Designing a nanobody against an insect SCP2 domain

The target is an SCP2 domain-containing protein from Neoptera, possibly a single domain of it. The site combines helical surface with a short strand and neighbouring loops.

Target sequence: MSLQSDAVFQKIIDGLKDNAAKAKAINGVFLYKITKDGKVAKEWTLDCKSAKAYEGPAQGVKVDTTLTVADEDMVDIALGKLNPQAAFMKGKLKIAGNIMLTQKLAPLLKTDAKL

Starting nanobody: DVQLVESGGGLVQPGGSLRLSCAASGRTSGIYAMGWFRQAPGKEREFIGAIYRSGDSPYYALSEKGRFTISRDNSKNTLYLQMNSLRPEDTAVYYCAAFYYNEEDGSLTPYWGQGTLVTVSS

This is the structural model for those sequences.
Amino acid sequence: MSLQSDAVFQKIIDGLKDNAAKAKAINGVFLYKITKDGKVAKEWTLDCKSAKAYEGPAQGVKVDTTLTVADEDMVDIALGKLNPQAAFMKGKLKIAGNIMLTQKLAPLLKTDAKL
Amino acid sequence: DVQLVESGGGLVQPGGSLRLSCAASGRTSGIYAMGWFRQAPGKEREFIGAIYRSGDSPYYALSEKGRFTISRDNSKNTLYLQMNSLRPEDTAVYYCAAFYYNEEDGSLTPYWGQGTLVTVSS
């Protein structure tokens, strides 16, 4: 299934390759659940411990933080149209597990401006 | 369960300042975060910023340009919004919100105050 957010995650994959040391310093594993029409349509794993990101559930590692967000909202966050904290406060973004790790992720991926 | 009362709104000239207050009462021990939003006529409610219970510093919307400052007084269970260099486009109803976190599904549940009107006009 092709989603609008696929391009966002491809940029994240490329960014992790370019910033492996910074990613490993986060020392966390993130699972994104991307929804369409209220149902999970795709999952992405950001394994910062290995500086890798890939489609699907985590492979061989424990997930520290699960983020659930609609496809369109993920794109808006990446384009800077929707503030991630605002999305969380409005219920457009759900964050379960270790929430503090998500604060470390944003500067690495520059998600607040252009991703 | 929690009650939020905003105050400090009113009419102010462009370039002026206002300080909004939000007093929380009732079941305040479970509050995960408090924040400020605003809603201009015909627009969606816009996030301004928030402060987490465990955090020392507020987090602001990406569009915030440093004119607004959020602070709190834990002894009074009161959240503040200092607004400087006000412009006509800041005219809106300003809402305080308290959020409760659901660890099971990762969501926040908001409780809203009644809002306080800020009008910036000459």
């Amino acid at each position: 299934m092709s989603l609008q957010s696929d391009a966002v995650f491809q940029k994240i994959i490329d960014g992790l390759k370019d910033n492996a040391a910074k990613a490993k310093a986060i020392n966390g594993v993130f699972l994104y659940k991307i929804t369409k029409d209220g149902k999970v349509a795709k999952e992405w794993t950001l394994d910062c411990k290995s500086a890798k990101a890939y489609e699907g559930p985590a492979q061989g590692v424990k997930v520290d933080t699960t983020l659930t967000v609609a496809d369109e909202d993920m794109v808006d966050i990446a384009l800077g149209k929707l503030n991630p904290q605002a999305a969380f406060m409005k219920g457009k973004l759900k964050i379960a597990g270790n929430i503090m790790l998500t604060q470390k992720l944003a500067p690495l991926l520059k998600t607040d401006a252009k991703l | 369960d929690v009650q939020l009362v905003e105050s400090g709104g009113g009419l102010v000239q462009p370039g002026g300042s206002l300080r909004l207050s939000c007093a929380a009462s009732g079941r305040t021990s479970g509050i995960y975060a408090m924040g400020w939003f605003r809603q201009a006529p015909g627009k969606e409610r816009e996030f301004i910023g928030a402060i987490y219970r465990s955090g020392d510093s507020p987090y602001y919307a990406l569009s915030e340009k440093g004119r607004f400052t959020i602070s709190r007084d834990n002894s009074k269970n009161t959240l503040y919004l200092q607004m400087n260099s006000l412009r006509p486009e800041d005219t809106a109803v300003y809402y305080c919100a308290a959020f409760y976190y659901n660890e099971e599904d990762g969501s926040l549940t908001p409780y809203w105050g009644q809002g306080t009107l800020v009008t910036v006009s000459s």

Numbering runs sequentially along each chain, without an antibody scheme. At the start, binder F47, Y52, Y59, F99 and L108 gather around target Q85, A86, F88 and M89, while binder Y101 and G106 hydrogen-bond to the backbone of target I95. Every structure and every effect on binding here is a computational judgement of a modelled interface, not a measurement.

1. Does G55Y help, hurt or make no difference? Binder G55, in CDR2, has no steady target contact. Prediction: it helps, and this becomes the best design so far. The tyrosine rests against target M100, and binder Y59 gains a hydrogen bond to target N83. Covering the nonpolar methionine probably contributes.

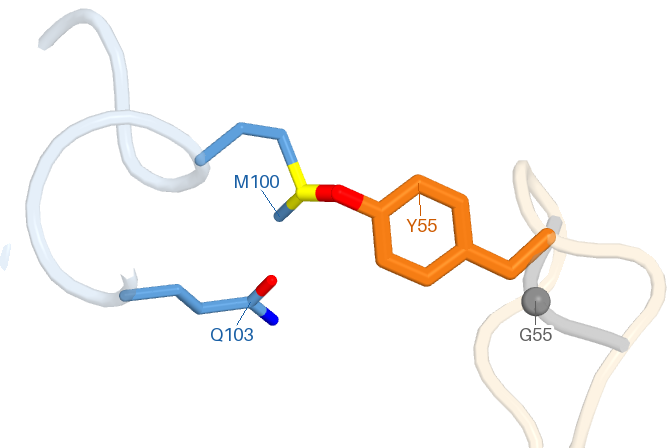
G55Y near target M100 and Q103, with the old side chain gray, the new one orange and target residues blue. The close-ups each come from a single predicted structure, whose polar contacts are dashed; some don't hold up in repeat predictions, and the text doesn't count them.

2. What happens to binding with Y101R and S107I in CDR3? Y101 touches target F88 and I99 and bonds to the I95 backbone; S107 touches target K94. Prediction: binding falls sharply, with no reliable pose. A charged arginine may suit that nonpolar patch poorly, though either substitution could be responsible.

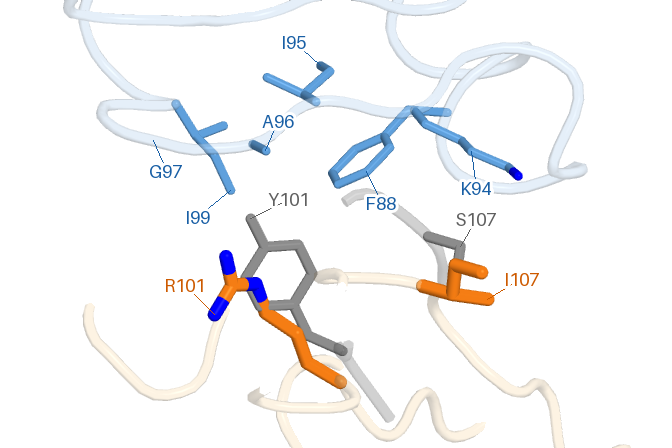
Y101R and S107I overlaid on the earlier pose, near target F88, K94, I95 and I99.

3. Are Y55A and Y101L likely to improve, impair or maintain binding? Y55 covers target M100, and Y101 meets target F88, I95 and I99. Prediction: they likely impair it severely. The binder cannot be placed with confidence, perhaps because two contacting rings disappear together.

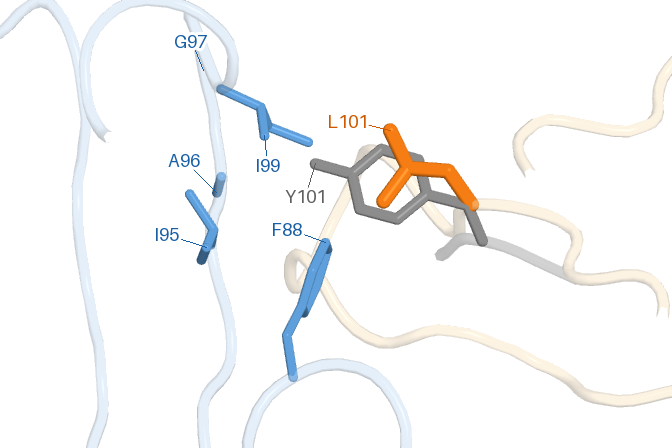
Y101L beside target F88, I95 and I99.

4. How would you rate Y52V, Y59H and F99L? Y52 and Y59, in CDR2, hydrogen-bond to target Q85 and N83 respectively; Y52 and F99 both touch target M89. Prediction: they hurt badly. No dependable pose emerges, and the smaller side chains may leave the helix poorly covered.

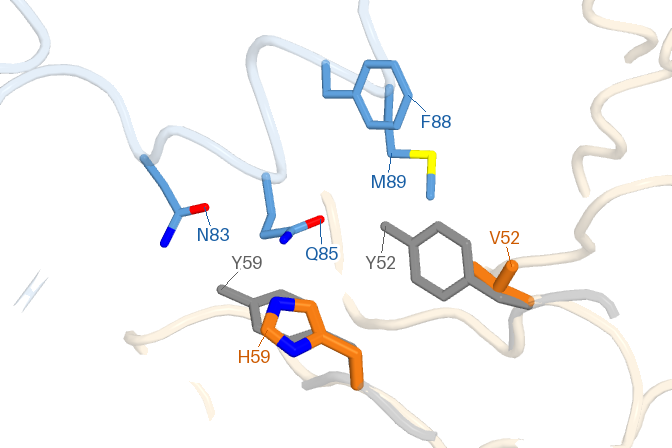
Y59H and Y52V overlaid on the earlier pose, near target N83, Q85 and M89.

5. Suppose Y32K, E103D and L108T go in: what follows? Y32, in CDR1, grazes target F88 and I99, E103 grazes target A96, and L108 lies against target F88 and M89. Prediction: binding drops steeply. The pose is uncertain; added polarity beside nonpolar surface is one possible cause.

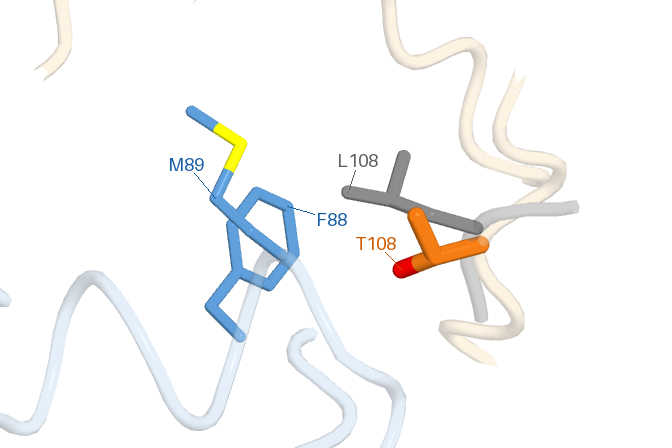
L108T beside target F88 and M89.

6. Would Y100F, Y101F and E104G improve, impair or maintain binding? Only Y101 has steady contacts, with target F88, I95 and I99. Prediction: they likely impair it greatly, leaving the pose unresolved. Phenylalanine lacks the hydroxyl for a hydrogen bond, and glycine may loosen CDR3, but these effects are not separated.

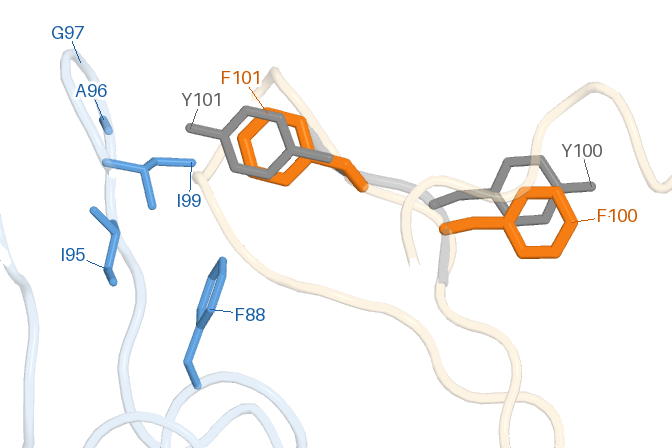
Y101F and Y100F near target F88, I95 and I99.

7. Are Y32L, Y101W and L108N helpful, harmful or neutral? All three old residues border target F88, Y32 only lightly. Prediction: very harmful. With no trustworthy pose, one can only suspect that bulky tryptophan or polar asparagine fits this patch poorly.

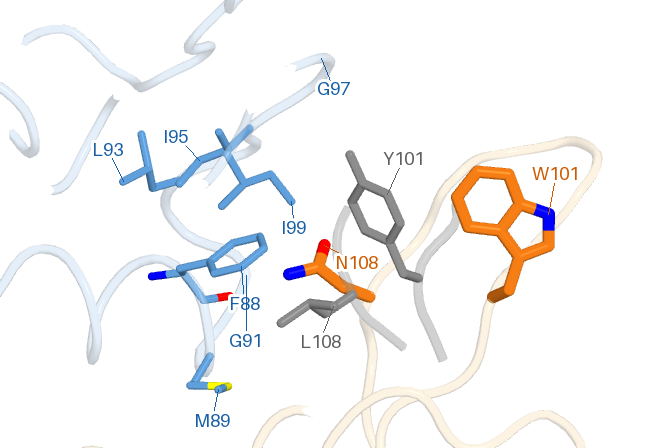
Y101W and L108N overlaid on the earlier pose, near target F88, M89, I95 and I99.

8. How does binding respond to A50Y, Y55M and Y101V? A50 brushes target M89, Y55 covers target M100, and Y101 bonds to target I95. Prediction: it decreases heavily, and placement is unreliable. Crowding at position 50 or loss of either tyrosine could explain this.

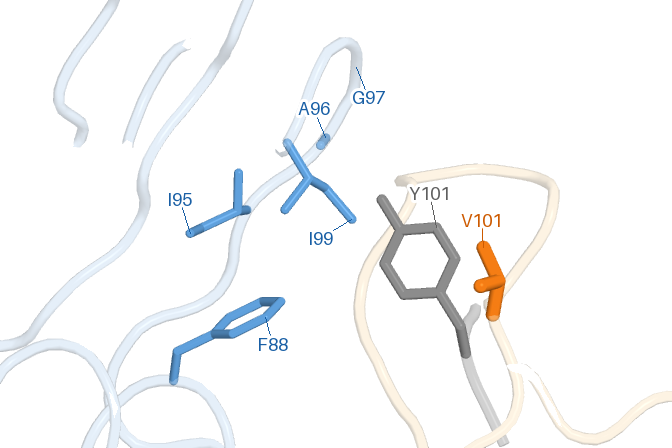
Y101V beside target F88, I95 and I99.

9. What is your estimate for Y52Q and F99W? Both old rings touch target M89, and Y52 bonds to target Q85. Prediction: binding is likely much impaired. No convincing pose appears, possibly because the fit around the methionine is disturbed from two sides.

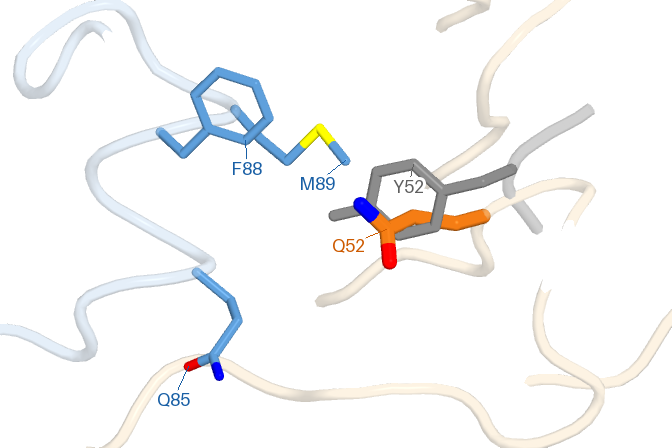
Y52Q beside target Q85, F88 and M89.

10. Does F99K alone help, hurt or do neither? F99, in CDR3, presses on target M89. Prediction: it hurts greatly, and the pose becomes uncertain. With these neighbours, lysine apparently cannot stand in for the ring.

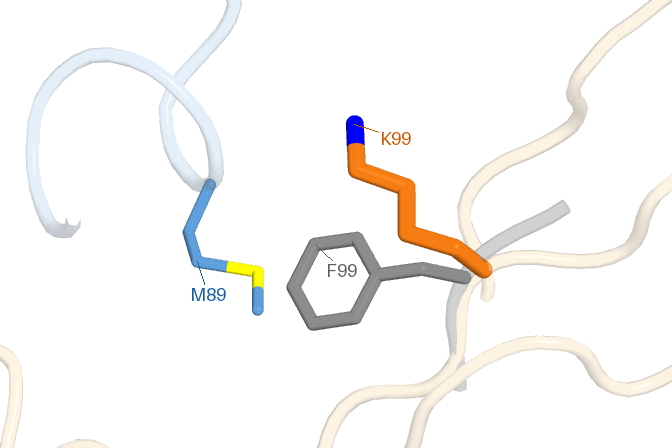
F99K overlaid on the earlier pose, beside target M89.

11. What happens if L108V is the only substitution? L108 sits against target F88 and M89. Prediction: binding decreases sharply, without a settled pose. Valine is also nonpolar but shorter, and may fall short of the helix in this arrangement.

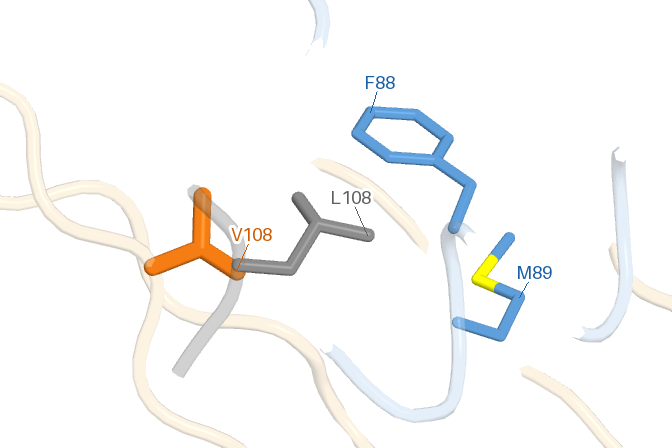
L108V overlaid on the earlier pose, beside target F88 and M89.

12. Do Y32V and G106V improve, impair or maintain binding? Y32 skims target F88 and I99, while G106 pairs backbone to backbone with target I95. Prediction: they likely impair it severely. No pose is dependable; valine may restrict the CDR3 backbone, or the missing ring may matter.

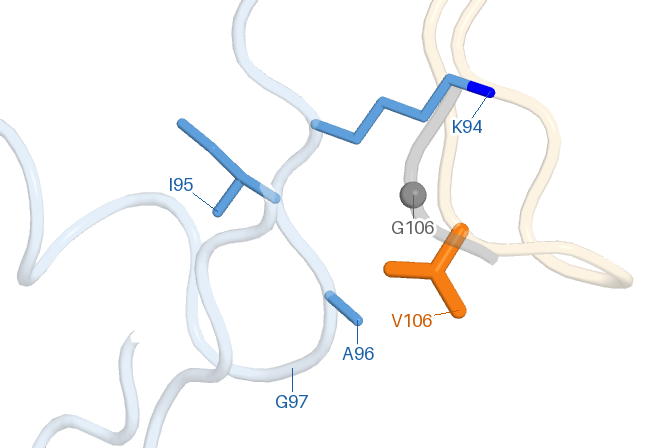
G106V beside target K94, I95, A96 and G97.

13. How do Y32S, Y52L and Y55W rate? Y32 lightly meets target F88 and I99, Y52 engages target Q85 and M89, and Y55 covers target M100. Prediction: they hurt, so the step 1 design stays. W55 reaches target M100 and Q103, but S32 and L52 make no steady contact. CDR3 trades a backbone bond with target I95 for one with G97. Lost helix contacts plausibly outweigh the gains.

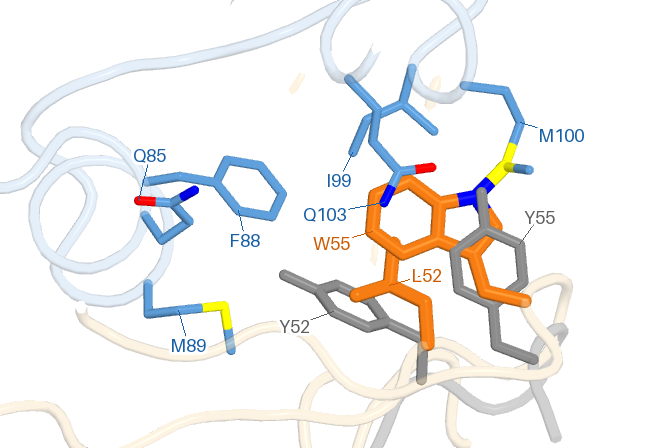
Y55W and Y52L near target Q85, M89, M100 and Q103.

14. What happens to binding with Y52F, F99K and L108V together? All three old residues touch target M89; Y52 also bonds to target Q85, and L108 touches target F88. Prediction: binding increases greatly, making this the best design so far. The pose shifts. F52 lies against target Q85, F88 and M89; K99 lines target F88 and M89 and hydrogen-bonds to the F88 backbone; V108 touches that same phenylalanine. Binder Y32 settles onto target F88, I99 and M100, while both contacts gained in step 1 disappear. Since F99K and L108V each fail alone, the substitutions appear to cooperate, perhaps because dropping the hydroxyl at 52 permits a pose that suits the other two.

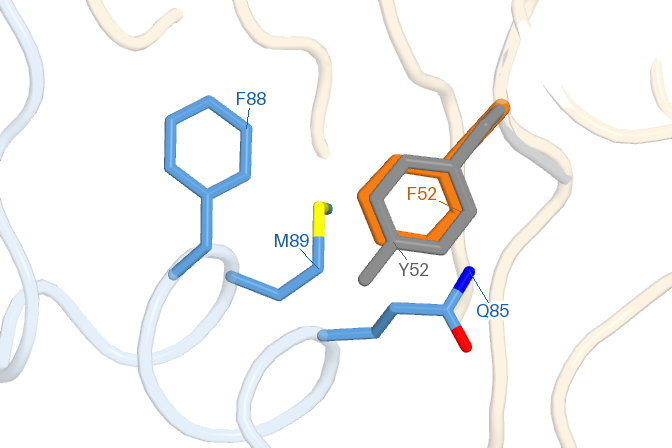
Y52F near target Q85, F88 and M89, with the old binder overlaid on the new pose.

15. Would you expect Y101I and V108F to improve, impair or maintain binding? Y101 now touches target I99 and bonds to the G97 backbone; V108 touches target F88. Prediction: they likely maintain it, and are not carried forward. I101 has no steady contact, but F108 spans target F88, I95 and I99, which may compensate.

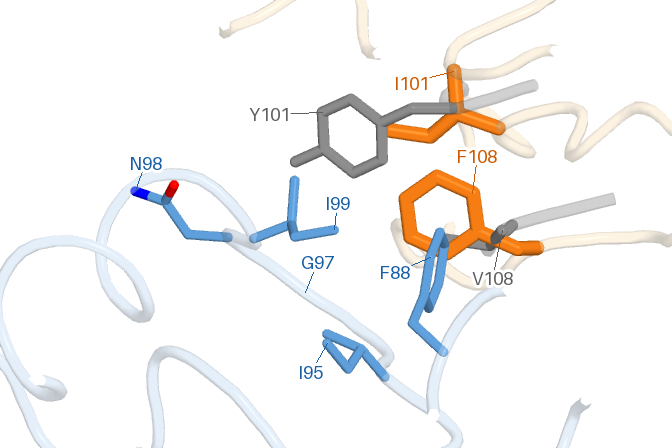
V108F and Y101I near target F88, I95, G97 and I99.

16. Do S54G and S107T help, hurt or change nothing? S54 only brushes target Q103, and S107 has no steady partner. Prediction: they help, and both join the best design so far. Neither gains a contact, but binder Y32 and the R53 backbone now hydrogen-bond to target Q103. The effect seems indirect, possibly through glycine letting CDR2 adjust, though neither substitution is tested alone.

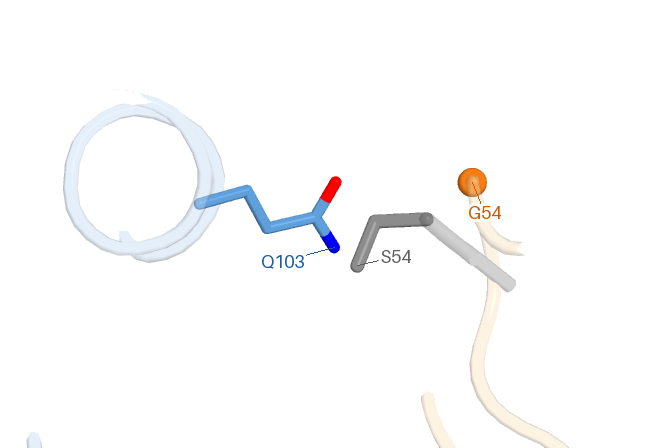
S54G beside target Q103.

17. What does A50L do to binding? A50, in CDR2, now sits against target M89. Prediction: binding falls steeply, and no reliable pose remains. There is probably too little room for leucine.

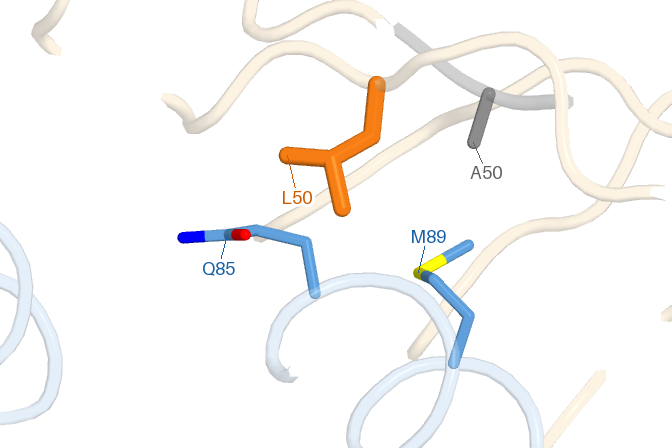
A50L beside target Q85 and M89.

18. What is your estimate for Y32I, F52Y and Y59L? Y32 engages target F88, I99, M100 and Q103; F52 touches target Q85, F88 and M89; Y59 touches target N83, Q85 and A86. Prediction: they likely impair binding severely. The binder has no convincing placement, perhaps because several well-used contacts change at once.

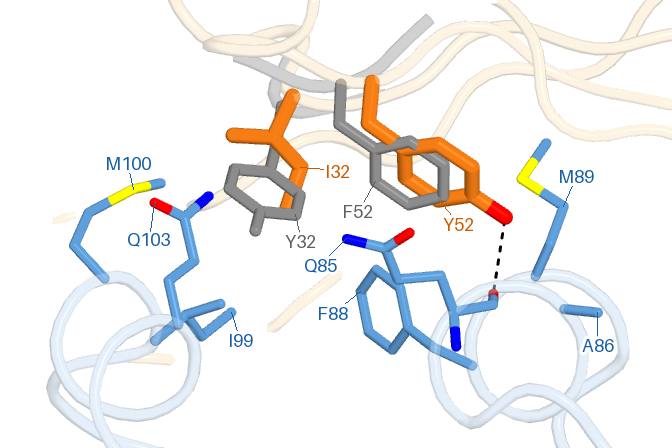
F52Y and Y32I near target Q85, F88, M89, I99, M100 and Q103.

19. Are F52Y and Y59L helpful, harmful or neutral with Y32 retained? The old rings both touch target Q85, and F52 also meets target F88 and M89. Prediction: harmful, though less so than step 18, which points to Y32I as an added cost there. L59 keeps the same partners, while Y52 bonds to the target Q85 backbone but loses F88. That trade may be unfavourable, although Y59L could share the blame.

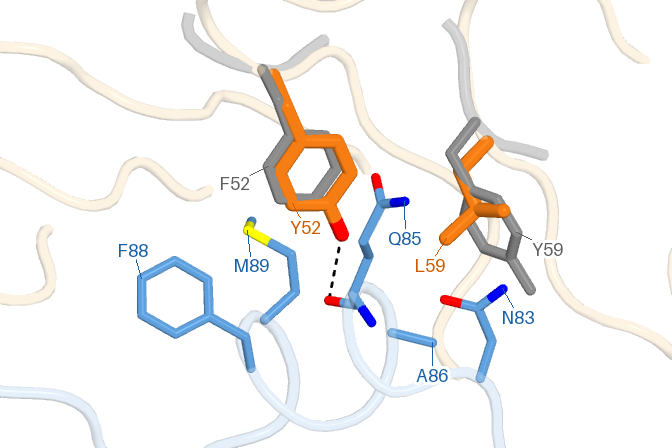
F52Y and Y59L near target N83, Q85, A86, F88 and M89.

The overall best is the step 16 design, carrying Y52F, S54G, G55Y, F99K, S107T and L108V. Its interface is confidently modelled, and it is predicted to bind far better than the start.

Final sequence: DVQLVESGGGLVQPGGSLRLSCAASGRTSGIYAMGWFRQAPGKEREFIGAIFRGYDSPYYALSEKGRFTISRDNSKNTLYLQMNSLRPEDTAVYYCAAKYYNEEDGTVTPYWGQGTLVTVSS

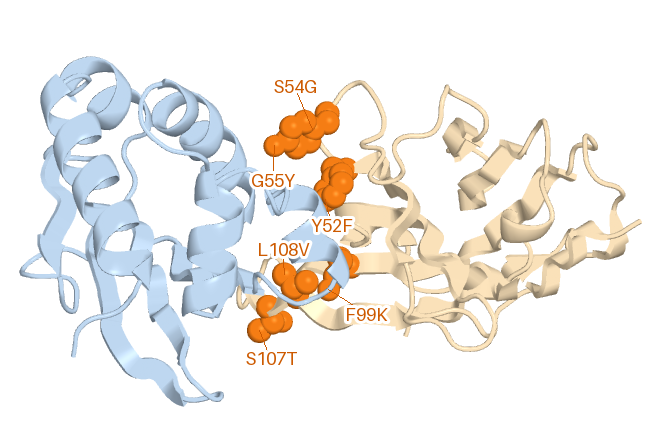
The final complex, with the target pale blue, the binder pale orange and side chains that differ from the start as orange spheres.

The predictions favor a binder that wraps target F88 and M89 in nonpolar surface and adds hydrogen bonds around them. On the binder, that means phenylalanine at 52, lysine at 99 and valine at 108 as a set, with a small alanine at 50 and framework F37 and F47 against target M89 and K90. Tyrosine at 32 covers target F88, I99 and M100 and bonds to Q103, while binder Y55 and Y59 cover the edges. Binder Y101 and G106 hold the target G97 backbone.

They disfavor bulk at 50, removing the ring at 32 or 52, and introducing F99K or L108V alone. Replacing Y101 is tolerated only in the shifted pose with phenylalanine at 108, so each side chain is best judged together with its neighbours.